The starting design was an antibody Fv, a paired heavy and light variable domain, modelled against the helices and loops of 6-carboxy-5,6,7,8-tetrahydropterin synthase from Verrucomicrobiota. Nothing was measured in a lab: every structure and outcome here was computed. Residues are numbered sequentially along each chain, not by an antibody convention.

Target: MFTVTKEFRFEAAHALPHLPEGHKCRRLHGHSYKFRVEVDGELDERGFVIDYAEISAEVNPIVDYLDHKNLNDLFDFHTSAENLAKWIFDELSKTLAVSRIVLFETANTSVIYPAR

Starting design: VH: EVQLQESGPSLVKPSQTLSLTCSVTGDSITESPWSWIRKFPGNKLEYMGYIDFRGHPYYHPSLKSRISITRDTSKNQYYLQLNSVTTEDTATYYCARPPQRYWGQGTSVTVSS VL: DIVLTQSPATLSVTPGDSVSLSCRASQSYLIVVHWYQQKSHESPRLLIKYDTELASGIPSRFSGSGSGTDFTLSINSVETEDFGMYFCQQSYLHQTTFGGGTKLEIK

The predicted pose of the binder on its target:
Amino acid sequence: MFTVTKEFRFEAAHALPHLPEGHKCRRLHGHSYKFRVEVDGELDERGFVIDYAEISAEVNPIVDYLDHKNLNDLFDFHTSAENLAKWIFDELSKTLAVSRIVLFETANTSVIYPAR
Amino acid sequence: EVQLQESGPSLVKPSQTLSLTCSVTGDSITESPWSWIRKFPGNKLEYMGYIDFRGHPYYHPSLKSRISITRDTSKNQYYLQLNSVTTEDTATYYCARPPQRYWGQGTSVTVSS
Amino acid sequence: DIVLTQSPATLSVTPGDSVSLSCRASQSYLIVVHWYQQKSHESPRLLIKYDTELASGIPSRFSGSGSGTDFTLSINSVETEDFGMYFCQQSYLHQTTFGGGTKLEIK
């Protein structure tokens, strides 16, 4: 059993308007998002769990959808890191046997979905 | 400037399949999700499901066994198919673009013998 | 499933009255409520997004408030064009739920 990973980035803005008055995230702000796609599996005949190009082919349309957008224009739900990670996982799971998404809003804070 | 227009039959017999078309102008259906919503007599709204920007559908659990949402990107159209209809499926059917900023005019469908 | 309960079912008022329409959610965690108006023979129109944000082109007499499980649409000085149905809506990821609606009618 191996885990293959690949990281992707997008720039987006959002607000979390349900937060209390004075909370910095209530106002429109931006993030340099990074997320890691993890695929668990056994080696195939080629000696791969999955080709990195196959991962990119499925993930790139999602990156293009999110990139340079106001996420509040794309989604009706609160665009917390938890909800975004789950949304990305659900979208990828339609076409890729993704095992986990790790989403970073900052260099050192992240959300993993599903939890280990 | 985004416009949605529903089309299809106004009368369907019980046990048949309801098929509706949403024609979209002013935007490409490959760049947004697109939904179907219905309003019952008595002014109740039900979200039926949507097709995402990549062509993958998501359905309301109560309808999952008999609903299908598909698209034809060359015609810039997406479709609703609801199998095995009963009189309880009588409603006005809307296509809409989530977040529900744009709505079609709606099409009234009666299910009756 | 999140259930949205709107009250009252019908609200009869005279033009010039100020009114409040209630939407209650069955759970409180991180839901957002959007509000729509639907007049007879028309499609729904977005009024308020994200609990409180007035949608483009909507008159300032409409306002939204609330948090947790209790959300309110307020109309300050109802005009004759405001009569019709009002729906609240929430989405969580891929699922969307509408409230049962409030009919605003002339007294």

The heavy chain's second binding loop, CDR-H2, lay against the target's helices. Heavy Phe53 rested on a hydrophobic patch of target Pro61, Ile62, Tyr65 and Trp87. Around it, heavy Arg54 formed salt bridges with target Glu58 and Glu91, heavy Asp52 sat near Glu91, and heavy His56, Pro57 and Tyr58 met target Lys94.

The target loop from Phe75 to His78 was held by heavy Pro99 and light Ile31, Val32, His34, Tyr50 and Ser91. Light Leu93 lay against target Phe77, Asn83, Lys86 and Trp87, and light His94 hydrogen-bonded to target Asp90.

The first variant changed heavy proline 33 to alanine, heavy phenylalanine 53 to asparagine and light valine 32 to glycine. What followed for predicted binding was a severe impairment. No reliable pose emerged, so the new contacts were unknown. Heavy Pro33 had only grazed the target, but heavy Phe53 had covered the hydrophobic patch and light Val32 had leaned on target His78. Losing that nonpolar surface was a plausible cause.

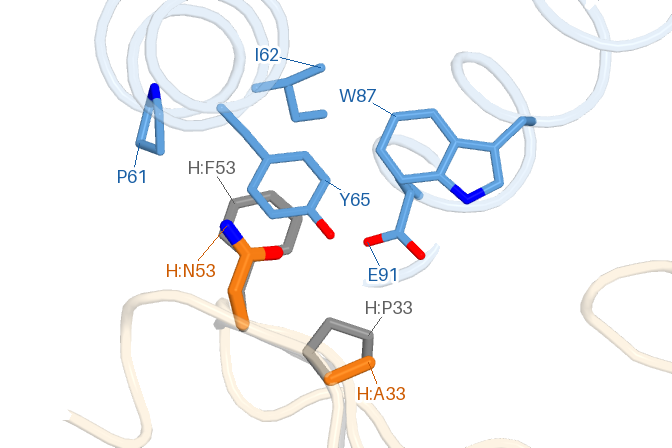
Heavy phenylalanine 53 to asparagine and proline 33 to alanine, laid onto the earlier pose near target Ile62, Tyr65 and Trp87, with old side chains gray, new ones orange and target residues blue. Only one of the repeated predictions is pictured each time, with dashes for its possible hydrogen bonds; a bond that most other predictions lack is treated as absent in the text.

With light tyrosine 50 to phenylalanine, tyrosine 92 to arginine and leucine 93 to arginine, predicted affinity fell steeply. This variant could not be placed with confidence either. Phenylalanine lacks the hydroxyl available to light Tyr50 for bonding to the backbone of target Asn72 and Phe75. An arginine replacing light Leu93 would also bring positive charge toward target Lys86. Either could have hurt.

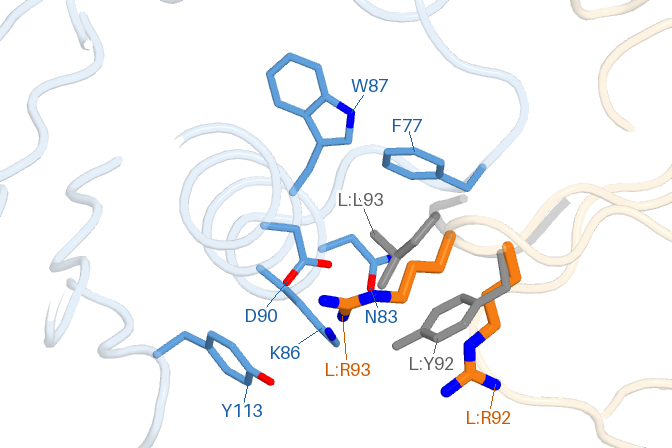
Light leucine 93 and tyrosine 92 to arginine, laid onto the earlier pose near target Phe77, Asn83, Lys86 and Trp87.

In silico, light serine 91 to leucine lowered affinity sharply. This change alone left the binder without a dependable pose. The serine had sat against target Asp76, and a bulky hydrocarbon probably both crowded that carboxylate and offered it no polar partner.

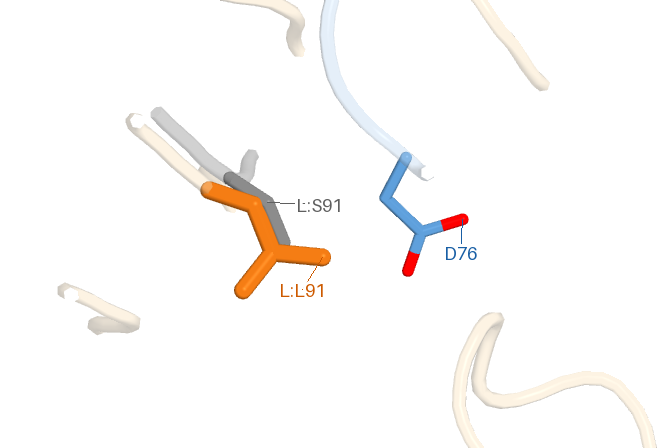
Light serine 91 to leucine, beside target Asp76.

Against the starting design, heavy aspartate 52 to asparagine was predicted to make a far better binder. The aspartate had held its negative charge close to target Glu91. Asparagine, nearly the same shape but neutral, hydrogen-bonded to that glutamate instead, and heavy His56 gained a bond to it too. Trading repulsion for attraction apparently outweighed the loss of a backbone hydrogen bond from light Ile31 to target His78. This became the best design so far.

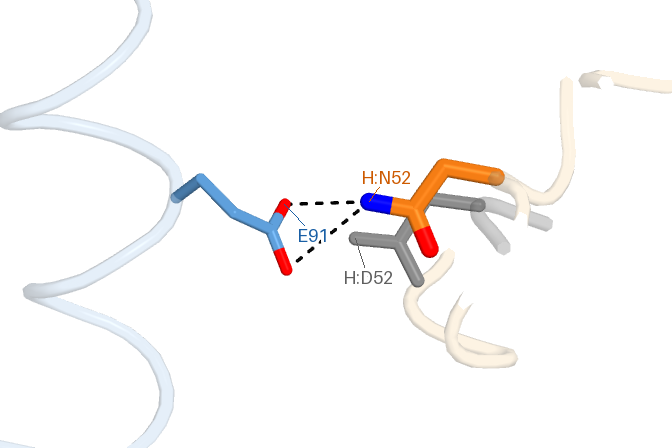
Heavy aspartate 52 to asparagine, beside target Glu91.

Light aspartate 51 to glutamate seemed to diminish modelled affinity. The aspartate had brushed target His18, while the longer glutamate brushed target His78. Light Val32 gained packing on target Asp76, but light His34, light Leu30 and heavy Pro99 each lost some of theirs. The change may have unsettled the neighbouring loops, and it was dropped.

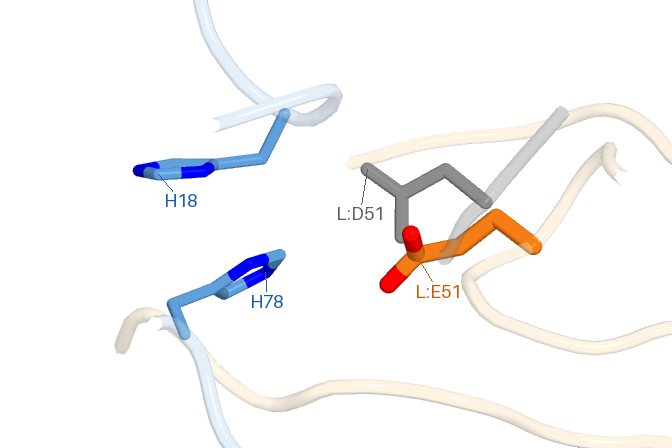
Light aspartate 51 to glutamate, near target His18 and His78.

The next variant changed heavy histidine 56 to aspartate, heavy proline 57 to aspartate and light histidine 94 to serine. Predicted binding was badly impaired. Heavy Asp56 put negative charge beside target Glu91, where the histidine had made a hydrogen bond. Heavy position 57 lost its backbone bond to target Lys94, and light Ser94 no longer reached target Asp90. The renewed repulsion fitted the lesson of heavy position 52, though it was not tested alone.

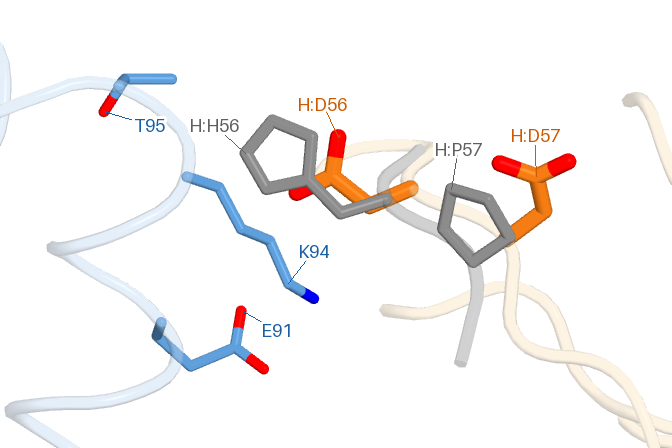
Heavy histidine 56 and proline 57 to aspartate, near target Glu91, Lys94 and Thr95.

With heavy phenylalanine 53 to serine, light leucine 30 to asparagine and light tyrosine 92 to serine, computed affinity dropped a long way. Heavy Ser53 only skimmed target Tyr65, where the ring had covered Ile62, Tyr65 and Trp87. Light Asn30 exchanged packing on target His18 and His78 for a hydrogen bond to Asn83, and light position 92 stayed marginal. Heavy Arg54 settled onto part of the hydrophobic patch, but was probably a poor substitute for the ring.

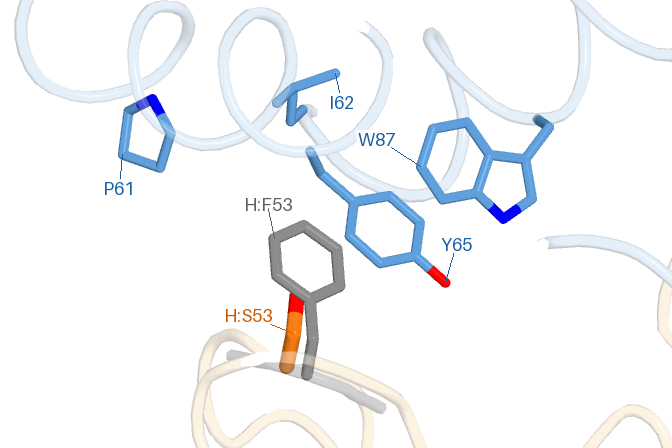
Heavy phenylalanine 53 to serine, facing target Pro61, Ile62, Tyr65 and Trp87.

Heavy proline 98 to asparagine, light tyrosine 50 to proline and light leucine 93 to histidine together lowered affinity greatly in silico. Heavy Asn98 stayed as loosely engaged with target Asp76 as the proline had been. Light Pro50 gave up the tyrosine's packing and its bonds to the target backbone, and light His93 kept only target Lys86 from the leucine's broad footprint. The light-chain losses were the likelier explanation.

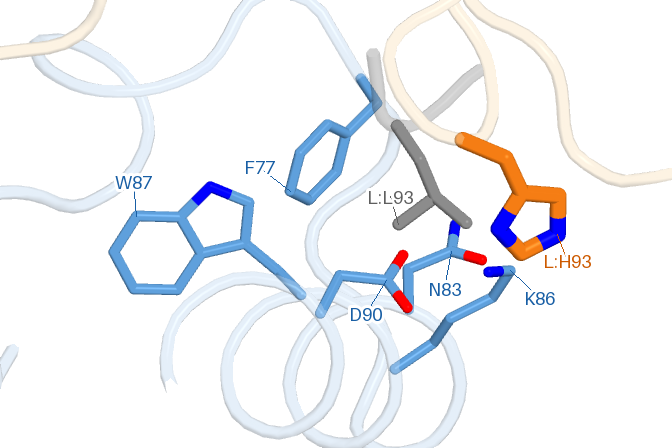
Light leucine 93 to histidine, among target Phe77, Asn83, Lys86 and Trp87.

Against the best design so far, light leucine 30 to tryptophan, tyrosine 92 to tryptophan and leucine 93 to asparagine were predicted to leave a much poorer binder. New contacts did form: light Trp30 made a backbone hydrogen bond to target His78, light Trp92 rested on Asn83, and light Asn93 bonded to Lys86. However, the leucines' packing disappeared, as did bonds from heavy His56 and Pro57. Scattered polar contacts apparently could not replace a close nonpolar fit.

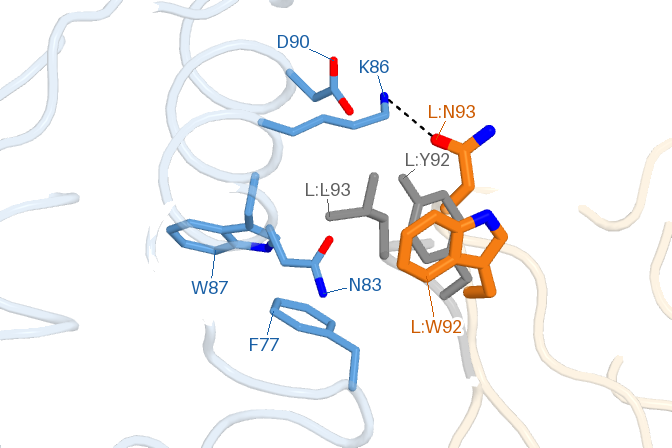
Light leucine 93 to asparagine and tyrosine 92 to tryptophan, near target Phe77, Asn83, Lys86 and Trp87.

Heavy phenylalanine 53 to glutamine, light serine 91 to arginine and light leucine 93 to isoleucine seemed to diminish modelled affinity drastically. No trustworthy pose was found. Arginine might look a natural partner for target Asp76, but the earlier leucine suggested little room at light position 91. With the heavy-chain ring also gone, this variant could not show whether isoleucine was acceptable at light position 93.

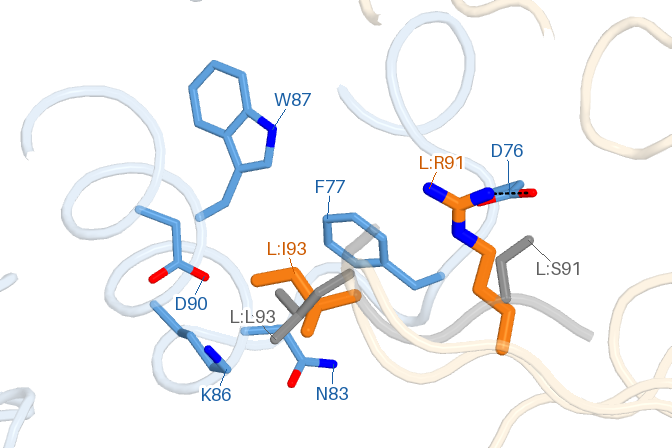
Light leucine 93 to isoleucine and serine 91 to arginine, near target Asp76, Phe77 and Trp87.

Another variant changed heavy proline 98 to lysine, heavy proline 99 to threonine and light leucine 30 to aspartate. What followed for predicted binding was an enhancement. Heavy Lys98 formed a salt bridge with target Asp76, which the proline had hardly reached, and light Ser91 gained a hydrogen bond to the same residue. Heavy Thr99 lay against target Leu74 and Phe75, where the proline had met Asp73, Leu74 and Asp76. Light Asp30 kept the packing on target His78 and added bonds to His78 and Asn83.

Heavy Arg54 lost its salt bridge to target Glu91, but better pairing around the target loop plausibly made up for it. The changes were carried forward together, with their separate contributions unknown.

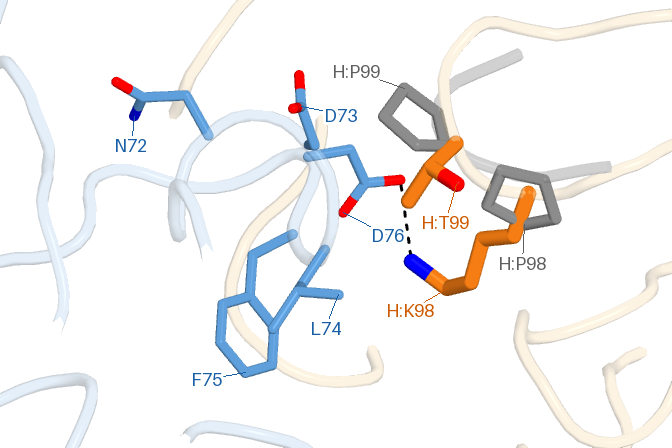
Heavy proline 99 to threonine and proline 98 to lysine, along target Asp73, Leu74, Phe75 and Asp76.

With heavy phenylalanine 53 to leucine, heavy tyrosine 58 to arginine and light serine 91 to alanine, expected affinity fell. Heavy Leu53 held target Tyr65 but not Ile62 or Trp87, suggesting that the patch needed breadth as well as hydrophobicity. Heavy Arg58 formed a salt bridge with target Glu91, at the price of sitting near the positive Lys94. Light Ala91 still fitted against target Asp76 but could not hydrogen-bond to it. The variant was set aside.

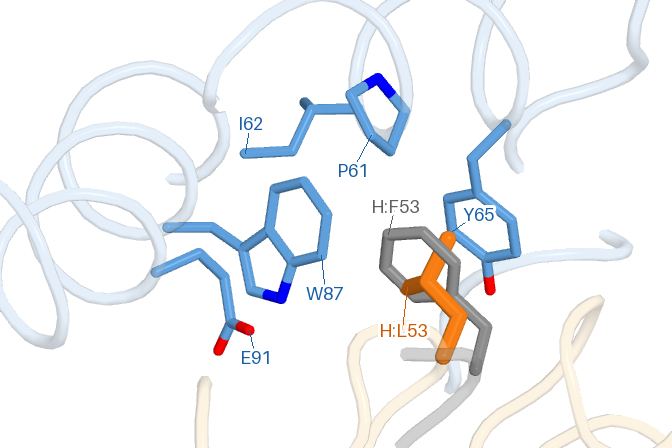
Heavy phenylalanine 53 to leucine, facing target Ile62, Tyr65 and Trp87.

In silico, heavy tyrosine 58 to histidine, light valine 32 to alanine and light threonine 52 to valine raised affinity. Heavy His58 hydrogen-bonded to target Lys94, where the tyrosine had packed on it and bonded to Glu91. Light Ala32 kept the valine's contacts with target Phe77 and His78, and light Val52 reached target Pro17, which the threonine had not steadily touched.

Heavy Arg54 also regained its salt bridge to target Glu91 and light Ile31 bonded to target His78, although heavy His56 let go of Glu91. No single change could be credited, and the set became the best design so far.

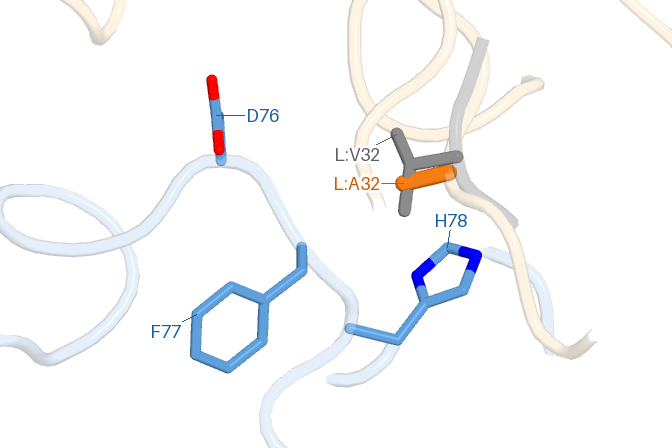
Light valine 32 to alanine, near target Asp76, Phe77 and His78.

Against that design, heavy glutamate 31 to serine, heavy histidine 58 to tyrosine and light glutamate 53 to alanine were predicted to leave binding about the same. Heavy position 31 remained peripheral, and light Ala53 met target Pro17 as the glutamate had. The restored heavy Tyr58 bonded to both target Glu91 and Lys94 without evident benefit, hinting that histidine had not been essential to the previous gain. These changes were not kept.

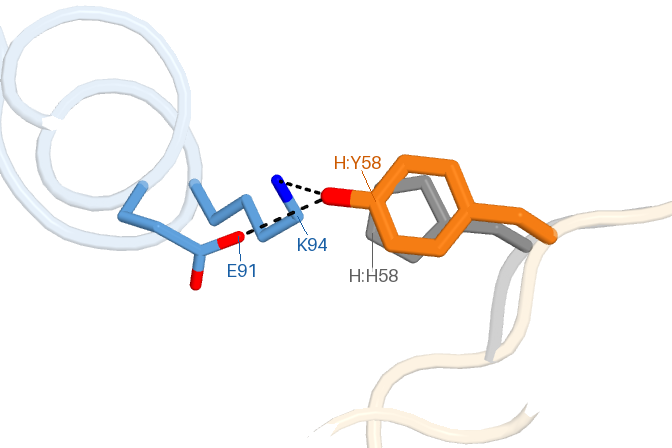
Heavy histidine 58 to tyrosine, beside target Glu91 and Lys94.

Heavy proline 33 to aspartate seemed to leave modelled affinity intact. Both side chains only grazed target Tyr65, so this position probably lay too far out for a new charge to matter. The proline stayed.

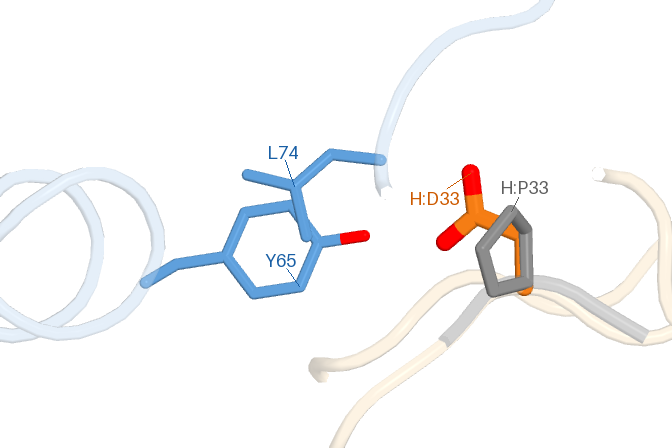
Heavy proline 33 to aspartate, near target Tyr65 and Leu74.

The binder was then changed by light aspartate 51 to glutamine, with no net effect on predicted binding. By this stage the aspartate packed on target His18 and hydrogen-bonded to His78. Glutamine kept only the bond, light Glu53 slipped off target Pro17, and heavy Arg101 gained a salt bridge to target Asp76. Since the equally long glutamate had hurt in an earlier design, length alone did not explain that loss. The aspartate was retained.

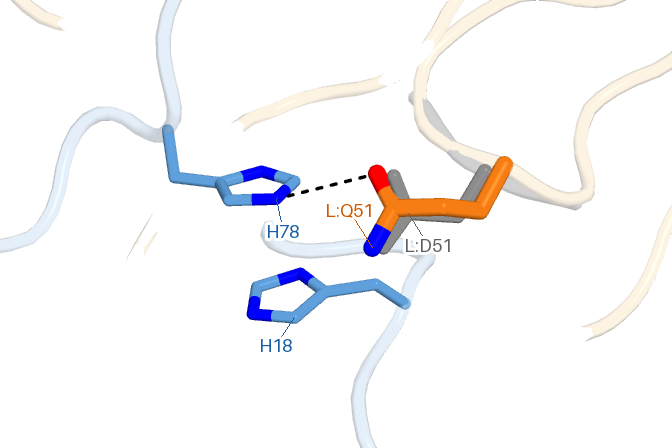
Light aspartate 51 to glutamine, near target His18 and His78.

With heavy histidine 58 to tyrosine, light aspartate 51 to glutamine and light glutamate 53 to alanine, computed affinity stayed about where it was. Heavy Tyr58 bonded to target Glu91 and packed on Lys94. Light Gln51 held target His78, light Ala53 held Pro17, and heavy Arg101 again paired with Asp76. These looked like interchangeable ways of meeting the same surface, and none was adopted.

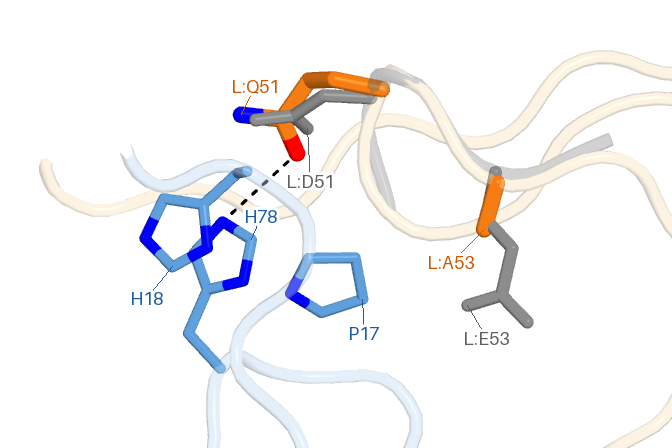
Light aspartate 51 to glutamine and glutamate 53 to alanine, near target Pro17, His18 and His78.

The best design overall therefore carried heavy Asn52, His58, Lys98 and Thr99, with light Asp30, Ala32 and Val52. It had a confidently modelled interface and was predicted to bind far better than the start.

Final design: VH: EVQLQESGPSLVKPSQTLSLTCSVTGDSITESPWSWIRKFPGNKLEYMGYINFRGHPHYHPSLKSRISITRDTSKNQYYLQLNSVTTEDTATYYCARKTQRYWGQGTSVTVSS VL: DIVLTQSPATLSVTPGDSVSLSCRASQSYDIAVHWYQQKSHESPRLLIKYDVELASGIPSRFSGSGSGTDFTLSINSVETEDFGMYFCQQSYLHQTTFGGGTKLEIK

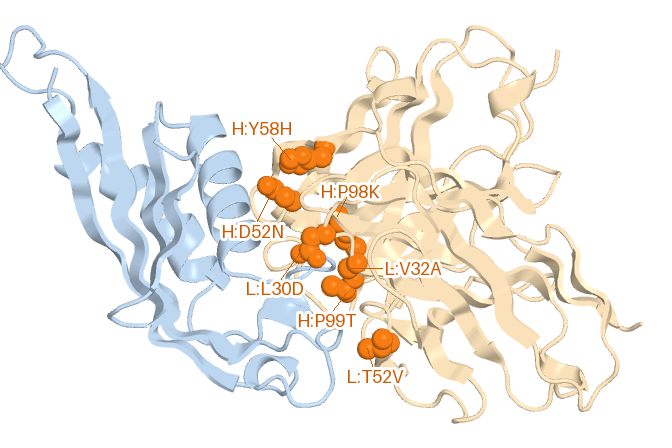
The whole final complex, with the target pale blue, the binder pale orange and side chains that differ from the start as orange spheres.

On the target's helices, the predictions favored a neutral hydrogen-bond donor at heavy position 52, facing target Glu91, with heavy Arg54 supplying positive charge nearby. They also favored a broad aromatic ring at heavy position 53, over target Ile62, Tyr65 and Trp87, and leucine at light position 93, against target Phe77 and Trp87. Every variant replacing the ring or the leucine fared worse, though always alongside other changes. Histidine and tyrosine both appeared to serve at heavy position 58, beside target Lys94.

Around the target loop, they favored a small polar residue at light position 91 against Asp76, and tyrosine at light position 50 to hold the target backbone. As parts of successful combinations, they supported heavy Lys98 pairing with target Asp76, light Asp30 bonding to target Asn83, and compact nonpolar residues at light positions 32 and 52, against target His78 and Pro17 respectively.

They argued against acidic side chains near target Glu91, bulk at light position 91, glutamate at light position 51, and polar replacements for the main hydrophobic contacts.